# Mutating an antibody Fv against a ParE-like toxin

The target is a bacterial ParE-like toxin domain-containing protein.

Target sequence: MISHTTDRFRKALKELPDHIQHQAKVAFELWKKNPYHPSLRFKQIHSSKPIYSVRIGRGYRAIGVQEDEVMIWFWIGSHADYDKLITQI

Starting Fv, with the heavy (H:) and light (L:) chains each numbered sequentially: VH: QVQLVQSGAEVKKPGASVKLSCKASGFTSNRLIISWVRQAPGQGLEWMGEIIFKDGKTNYAQKFQGRVTITADTSTSTAYMELSSLRSEDTAVYYCARVLRFPIPFPGVEYITYISSWGQGTLVTVSS VL: DIQMTQSPSSLSASVGDKVTITCHASQGINENLAWYQQKPGKAPKPLIYANTLLGSGVPSRFSGGGSGADYTLTISSLQPEDFATYYCQQLWRFPFTFGQGTKVEIK

Structure prediction before any mutation:
Amino acid sequence: MISHTTDRFRKALKELPDHIQHQAKVAFELWKKNPYHPSLRFKQIHSSKPIYSVRIGRGYRAIGVQEDEVMIWFWIGSHADYDKLITQI
Amino acid sequence: QVQLVQSGAEVKKPGASVKLSCKASGFTSNRLIISWVRQAPGQGLEWMGEIIFKDGKTNYAQKFQGRVTITADTSTSTAYMELSSLRSEDTAVYYCARVLRFPIPFPGVEYITYISSWGQGTLVTVSS
Amino acid sequence: DIQMTQSPSSLSASVGDKVTITCHASQGINENLAWYQQKPGKAPKPLIYANTLLGSGVPSRFSGGGSGADYTLTISSLQPEDFATYYCQQLWRFPFTFGQGTKVEIK
């Protein structure tokens, strides 16, 4: 599995606490090796589009879009912001 | 690993048509998109068009509109490109390429698109 | 159509040199830019997509940058296998046009 991030994602990540930035890095390396690892809670969050979420620590999630073996992470934020965002998808 | 295998070289006379094939394998998604790009001898790359296998939707460069037809057979994962009314300047290597298109839903519908793999190329020679 | 202009058309460099290739779009393309390497007789090889994302197996000496209408490909320390022709491509609006290419030659 190949994991990439957008510019918007990277800017959002830099605004998060340092320990969350580290947890995100660990999660993405784990996703590359085993995307179905239980700690990731990797799941499709759109009924027809290849849009997925993964858990980053206890209070954060990341959203990406996948084709084949390539994932592009385009959003990261708190679980509260995530809940609000997924109603718009 | 996605592989794109193209049909063999063609020699044509001006005014004829050519139909090239591109068979895709090794993909895991039903969202296959194939584009066609050509390169005349000693020249750069020229995008011709694409097809989305799921719905058969095509996009063509205006330069080729009316002469190019791109089709797909989803059951065999094969794209075809037919170019009609051939001229000597159509002599080129024709590549098919797998397009990855990533729908980003925010703030509006935006896409990240790139060509992830290329076929080996098919030389088409148009000579009188 | 969005016109893509690469600069320079060719350059000569030595192994170990830093090489920078620029690509100018006739309008903003919102970082929807890819870079390809092509060697004679071979299909293009993807290097970079979405301006800054390295393709699979691409060495870290390759990097992309820029925004709006002006983009760069940088090779931080040129290697013998890097002598090739490089193309940019915009992937923002149909038709997905290419730059004319930049040939990197050994000095």
């Amino acid at each position: 599995m190949i994991s990439h991030t957008t510019d918007r994602f990277r800017k959002a990540l830099k605004e998060l606490p340092d320990h969350i930035q580290h947890q995100a890095k660990v999660a993405f390396e784990l996703w590359k090796k085993n995307p179905y690892h239980p700690s990731l809670r990797f799941k499709q969050i759109h009924s027809s589009k290849p849009i997925y979420s993964v858990r980053i620590g206890r209070g954060y999630r990341a959203i990406g879009v996948q084709e084949d073996e390539v994932m592009i992470w385009f959003w990261i934020g708190s679980h509260a912001d995530y809940d609000k965002l997924i109603t718009q998808i | 690993q996605v592989q794109l295998v193209q049909s063999g070289a063609e020699v044509k006379k001006p005014g004829a048509s050519v139909k090239l094939s591109c068979k895709a394998s090794g993909f895991t998604s039903n969202r296959l998109i194939i584009s066609w790009v050509r390169q005349a001898p000693g020249q750069g790359l020229e995008w011709m068009g694409e097809i989305i296998f799921k719905d058969g939707k095509t996009n063509y460069a205006q330069k080729f509109q009316g002469r190019v037809t791109i089709t797909a057979d989803t059951s065999t994962s094969t794209a075809y490109m037919e170019l009609s009314s051939l001229r000597s300047e159509d002599t080129a290597v024709y590549y098919c390429a797998r397009v990855l298109r990533f729908p980003i839903p925010f703030p509006g519908v935006e896409y990240i698109t790139y060509i992830s793999s290329w076929g080996q190329g098919t030389l088409v020679t148009v000579s009188s | 159509d969005i016109q893509m202009t690469q600069s320079p058309s060719s350059l000569s460099a030595s192994v170990g040199d830093k090489v920078t290739i620029t690509c100018h779009a006739s309008q903003g393309i919102n970082e929807n830019l890819a870079w390809y390497q092509q060697k004679p007789g071979k299909a293009p090889k993807p290097l970079i997509y979405a301006n800054t994302l390295l393709g699979s197996g691409v060495p870290s000496r390759f990097s992309g940058g820029g925004s709006g209408a002006d983009y760069t490909l940088t090779i931080s320390s040129l290697q013998p296998e890097d002598f090739a022709t490089y193309y940019c491509q915009q992937l923002w609006r149909f038709p997905f046009t290419f730059g004319q290419g930049t040939k990197v030659e050994i000095k």

Every structure here, and every gain, loss or lack of change, is computed rather than measured.

## Heavy-chain loops and the target around Lys49 and Glu67

With H:D55S in the binder, the complex is predicted to be about as stable as before. H:Asp55 sits in CDR-H2 and has no steady contact with the target, and neither does the serine that replaces it. The negative charge seems to contribute little from this position. The starting Fv remains the reference, the best design so far and the one from which each new variant is made.

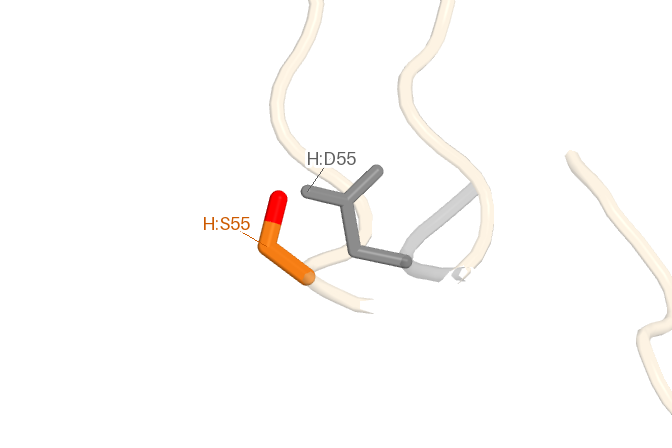
H:D55S has no target residue near enough to draw; in the close-ups, the old side chain is gray, the new one orange and any target residues blue. These views use one predicted model apiece and draw its polar contacts as dashes; the text follows the consensus of the predictions, so the two can differ.

All told, the H:P103D variant is predicted to bind the target more strongly. In CDR-H3, H:Pro103 lies against the target's Lys49, Pro50 and Val65. Aspartate gives up that packing and forms a salt bridge with Lys49, a loop residue. Farther along CDR-H3, the backbone hydrogen bond from H:Phe106 to target Arg8 disappears. The charge pair probably outweighs these losses, although freeing the backbone from the proline ring could also contribute. This variant becomes the reference.

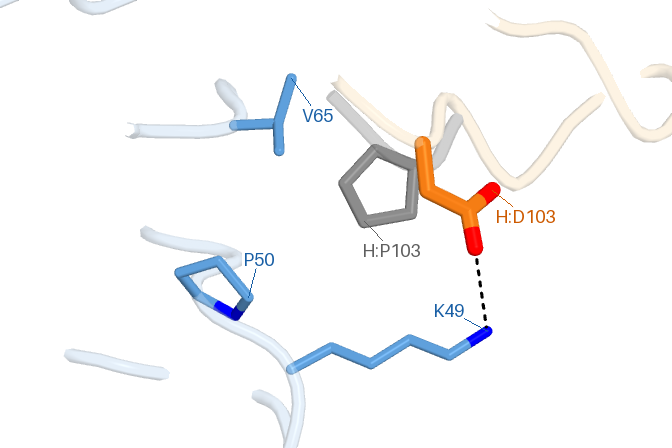
H:P103D is shown with target Lys49, Pro50 and Val65.

If the reference is mutated by H:S29A, it is expected to bind about as strongly. H:Ser29, in CDR-H1, hydrogen-bonds to target Glu67 and makes a backbone hydrogen bond with Asp68. Alanine lacks the hydroxyl and keeps no lasting contact. Also lost are the backbone hydrogen bonds of H:Thr28 to target Asp68 and of L:Leu54 to target His4, along with the packing of L:Tyr49 against His4. These interactions appear to add little net stability, perhaps because water can satisfy the polar groups about as well. The mutation is not carried forward.

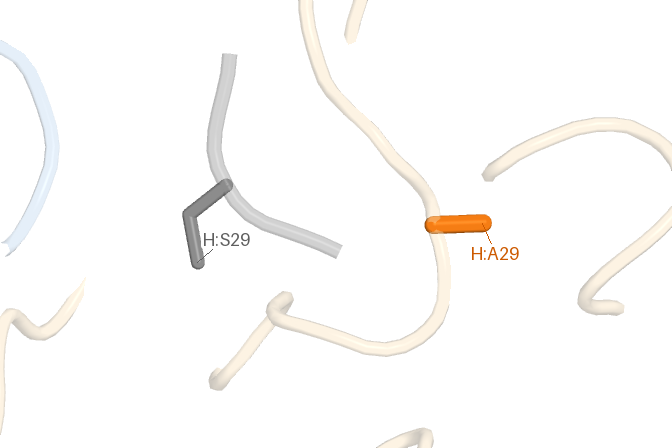
H:S29A is shown with the old binder overlaid on the new pose and no target residue close enough to draw.

Our model suggests that H:P105G severely hinders recognition of the target. H:Pro105, in CDR-H3, rests against Ile51 and Phe74, hydrophobic residues on the target's strands. Glycine has no side chain to cover them and only grazes target Lys49. H:Ile104 picks up packing with target Val65, H:Pro107 loses its contact with Arg8, and hydrogen bonding to Asp68 shifts from H:Thr28 to H:Ser29. The likely cost is the lost nonpolar packing, compounded by a more flexible loop that must become ordered on binding. The reference keeps its proline.

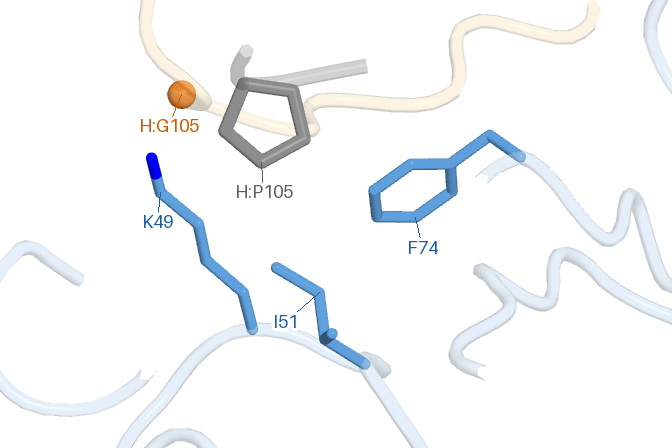
H:P105G is shown with target Lys49, Ile51 and Phe74.

## CDR-H3 and CDR-L2 along the target's strands

Assuming the binder acquires H:Y114H, the modelled complex becomes more stable. H:Tyr114, late in CDR-H3, only brushes target Val70, and the smaller histidine makes no persistent contact at all. Elsewhere, L:Tyr49 stops packing against target His4. The contacts do not explain the improvement. The variant becomes the reference, which now carries H:P103D/H:Y114H.

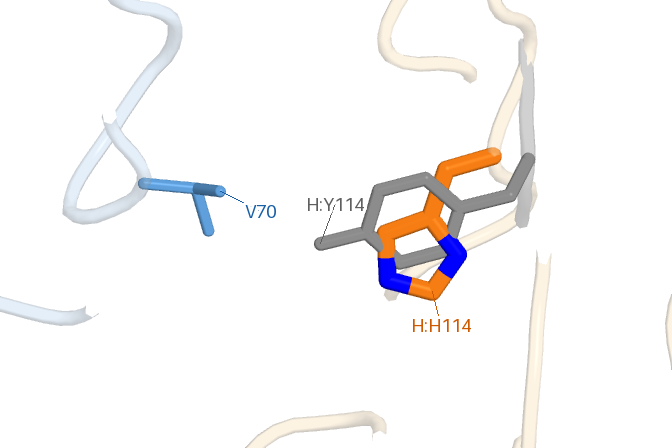
H:Y114H is shown with target Val70.

Overall, the L:L53F variant is computed to bind more strongly. In CDR-L2, L:Leu53 packs only against target His4. Phenylalanine keeps that contact and extends to Thr5 and Ile72, also on the target's strands, while L:Leu54 loses its backbone hydrogen bond to His4. A broad, flat ring plausibly covers this surface better than leucine does, and it reaches the same hydrophobic Ile72 that H:Ile112 contacts. The mutation joins the reference.

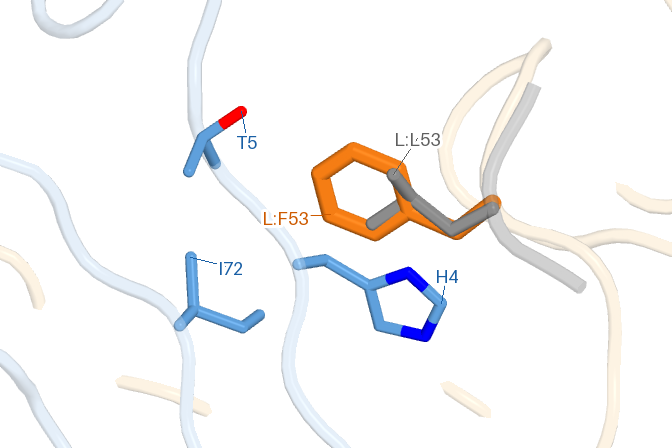
L:L53F is shown with target His4, Thr5 and Ile72.

If the binder takes on H:F106Y, its predicted binding stays about the same. H:Phe106, in CDR-H3, sits in a hydrophobic patch formed by target Ile63, Phe74, Trp75, Leu85 and Ile89. Tyrosine retains Phe74, Trp75 and Leu85, but trades Ile63 and Ile89 for Arg8, a shift that may suit its polar hydroxyl. H:Pro105 now reaches Ile89, which could make up part of the difference. In CDR-H1, H:Thr28 and H:Ser29 gain backbone hydrogen bonds to target Asp68, and H:Arg31 comes off target Pro50. The exchanges seem to balance, and the reference keeps phenylalanine.

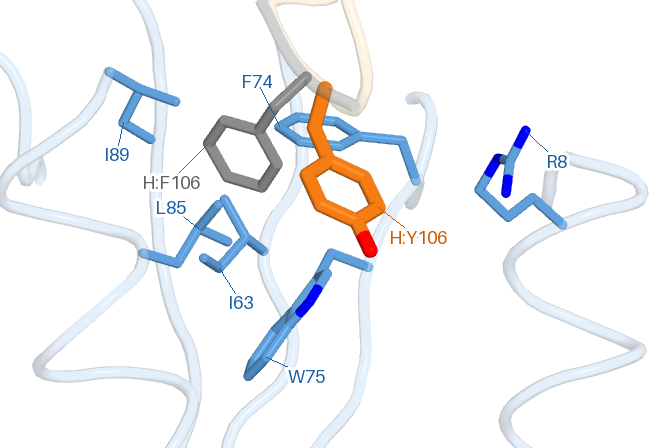
H:F106Y is shown with target Arg8, Ile63, Phe74, Trp75, Leu85 and Ile89.

The model indicates that H:I112T greatly impairs recognition. H:Ile112, in CDR-H3, packs against target Ile72, one branched aliphatic side chain against another. Threonine is also branched, but it is shorter and polar, and it holds no steady contact. L:Tyr49 loses its hydrogen bond to target His4 as well. CDR-H1 shifts as in the previous variant, gaining the backbone hydrogen bonds to target Asp68 and losing the contact with Pro50. The size of the drop suggests that nonpolar cover over Ile72 matters a great deal. H:Ile112 stays in the reference.

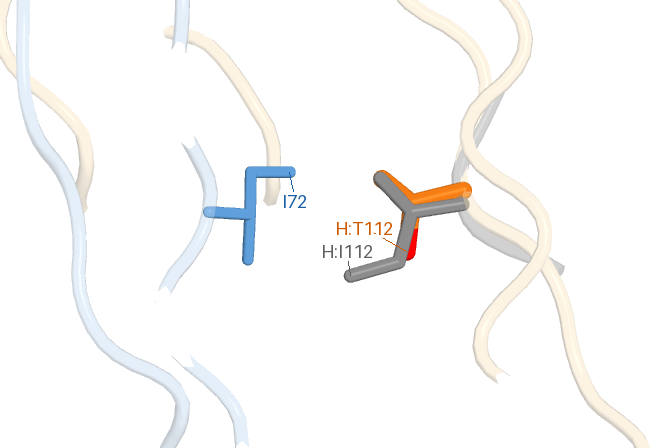
H:I112T is shown with target Ile72.

Given L:L54K, the complex is expected to be about as stable as the reference. L:Leu54, in CDR-L2, makes only glancing contact with target His4, and lysine does the same. A side chain so little engaged can apparently be either hydrophobic or charged. Once again H:Thr28 and H:Ser29 gain backbone hydrogen bonds to target Asp68 while H:Arg31 leaves Pro50. Since this shift also accompanies neutral variants, it is unlikely to account for the drop with H:I112T. The reference is unchanged.

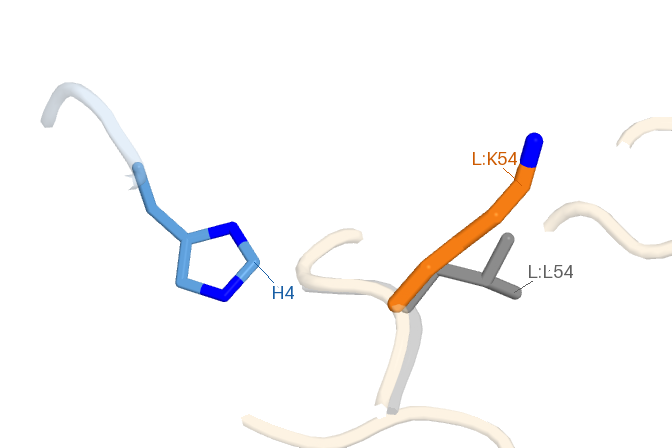
L:L54K is shown with target His4.

On balance, the H:F106I variant is predicted to bind much as the reference does. Of the hydrophobic target residues under H:Phe106, isoleucine keeps only Phe74, letting go of Ile63, Trp75, Leu85 and Ile89. It also meets target Arg8, which H:Pro107 no longer touches, and H:Pro105 again extends to Ile89. Together with the tyrosine result, this suggests that the position accepts different bulky, largely nonpolar side chains, perhaps because the neighboring proline compensates. A residue with extensive contacts is not necessarily irreplaceable. The mutation is not adopted.

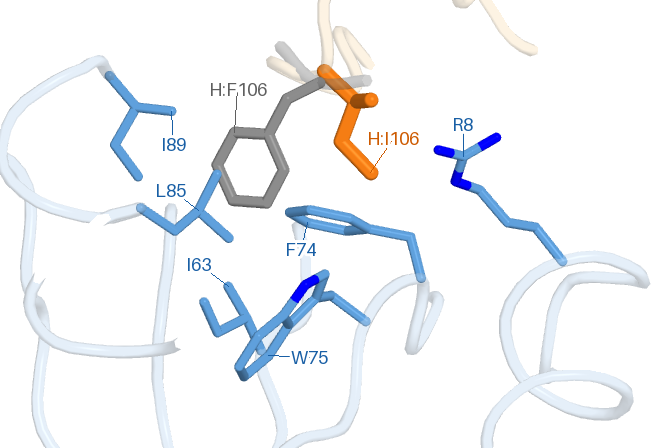
H:F106I is shown with target Arg8, Ile63, Phe74, Trp75, Leu85 and Ile89.

If H:T113N is introduced, the binder is expected to hold the target about as strongly. Neither threonine nor asparagine at this CDR-H3 position engages the target steadily, even though it lies next to H:Ile112. H:Leu100 loses its packing against target Asp68, at no evident cost. Exchanging small polar side chains here seems to matter little, and the reference stands.

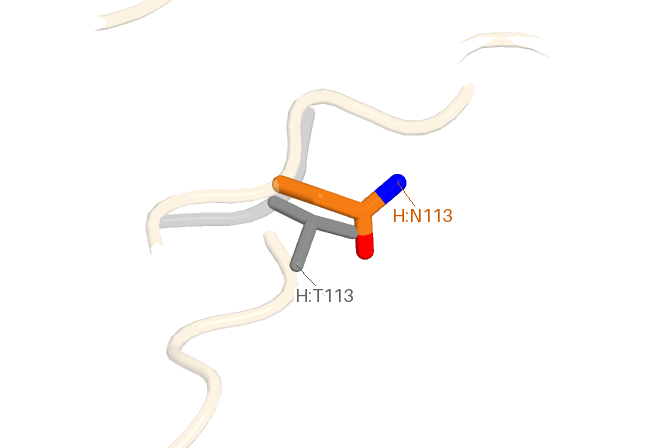
H:T113N is shown with no target residue near enough to draw.

## CDR-H3 at the target's charged residues

Our model suggests that H:L100Y hinders recognition of the target. H:Leu100, in CDR-H3, lies against target Glu67 and Asp68. Tyrosine preserves this packing and adds a hydrogen bond to Asp68, but nearby H:Phe102 loses its contact with target Gln66. The larger ring may disturb the seating of H:Phe102, and a hydrogen bond to a carboxylate that water would otherwise solvate may repay little of that cost. The reference keeps leucine.

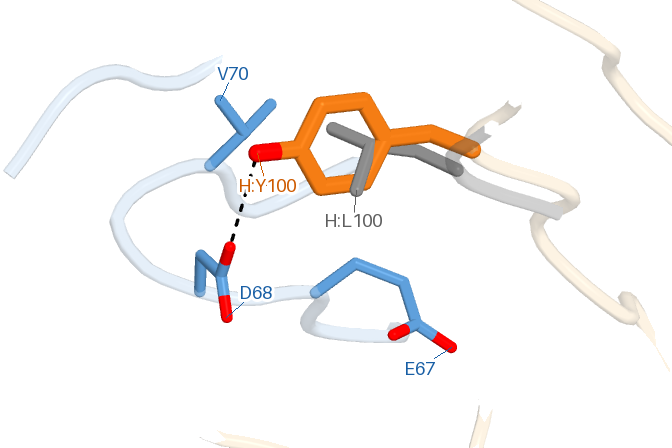
H:L100Y is shown with target Glu67, Asp68 and Val70.

Assuming the binder acquires H:E110Y, the computed stability of the complex hardly changes. H:Glu110, in CDR-H3, forms a salt bridge with Arg8 on a target helix. Tyrosine removes the charge and finds no lasting contact in its place. This ion pair therefore appears dispensable, in contrast to the apparent benefit of pairing H:Asp103 with target Lys49. What a salt bridge is worth depends on its surroundings and on the cost of stripping water from its charges. H:Glu110 is retained.

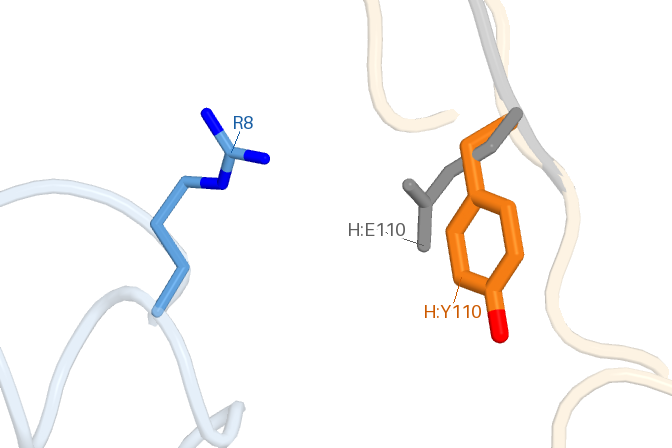
H:E110Y is shown with target Arg8.

## The CDR-L2 and CDR-H2 loops

All told, the L:F53S variant is predicted to bind far more weakly. L:Phe53 spans target His4, Thr5 and Ile72, whereas the small, polar serine reaches only His4. In the heavy chain, H:Arg31 loses its salt bridge with target Glu67 and its packing against Pro50, and H:Phe106 comes off Ile63. New packing of L:Tyr49 against His4 and backbone hydrogen bonds from H:Thr28 and H:Ser29 to target Asp68 do not compensate. Phenylalanine outperforms both leucine and serine here and is the only one of them to reach Thr5 and Ile72, so that reach is the likely source of its advantage. It stays in the reference.

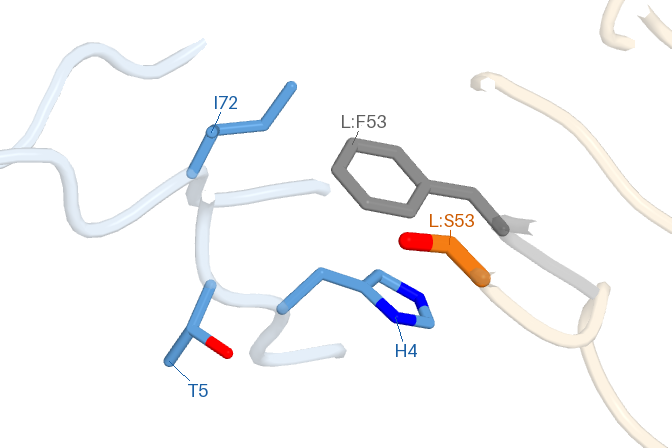
L:F53S is shown with target His4, Thr5 and Ile72.

If the reference is mutated by H:K57T, its modelled binding is about as strong as before. H:Lys57, in CDR-H2, has no steady contact with the target, and threonine makes none either. As with H:D55S, removing a charge from this loop has little apparent effect. The mutation is not carried forward.

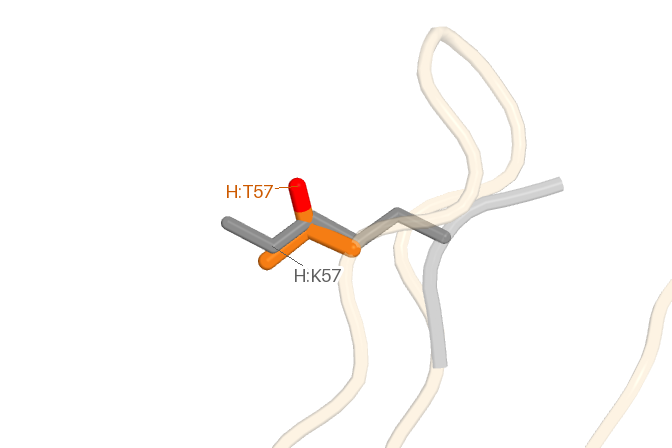
H:K57T is shown with no target residue close enough to draw.

## The whole interface

The best design is H:P103D/H:Y114H/L:L53F. It is predicted to bind far better than the starting Fv, and its interface is modelled with confidence.

Final sequence: VH: QVQLVQSGAEVKKPGASVKLSCKASGFTSNRLIISWVRQAPGQGLEWMGEIIFKDGKTNYAQKFQGRVTITADTSTSTAYMELSSLRSEDTAVYYCARVLRFDIPFPGVEYITHISSWGQGTLVTVSS VL: DIQMTQSPSSLSASVGDKVTITCHASQGINENLAWYQQKPGKAPKPLIYANTFLGSGVPSRFSGGGSGADYTLTISSLQPEDFATYYCQQLWRFPFTFGQGTKVEIK

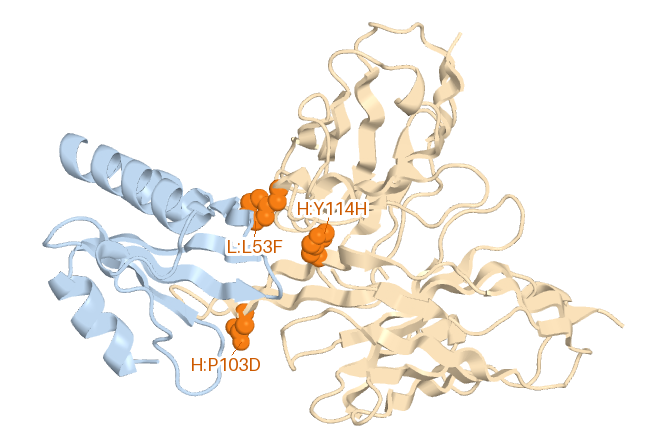
The whole final complex is shown with the target in pale blue, the binder in pale orange and the side chains of H:P103D/H:Y114H/L:L53F as orange spheres.

The predictions favor a binder that covers the hydrophobic face of the target's strands using CDR-H3 and CDR-L2. Target Ile72 appears central, with aliphatic H:Ile112 against it and aromatic L:Phe53 bridging from it to His4 and Thr5. Over target Ile51 and Phe74, the rigid, nonpolar H:Pro105 is strongly preferred to glycine. The neighboring H:Phe106 position is more permissive, with tyrosine and isoleucine serving about equally well. H:Phe102 and H:Ile104 also pack against the strands, though no variant tests them.

Among polar residues, the predictions favor an acidic side chain, H:Asp103, facing target Lys49. They also favor H:His114 over tyrosine, for reasons the contacts leave open. H:Arg31 and H:Arg98 pair with target Glu67 and Asp68, respectively, but their individual contributions are untested. The salt bridge of H:Glu110 and the hydrogen bonds of H:Ser29 appear optional, and H:Asp55, H:Lys57, H:Thr113 and L:Leu54 tolerate the replacements tried.

The changes to avoid, according to the predictions, are small or polar substitutes that strip the packing from H:Pro105, H:Ile112 or L:Phe53 and, less severely, a bulkier tyrosine in place of H:Leu100, even though it offers an extra hydrogen bond.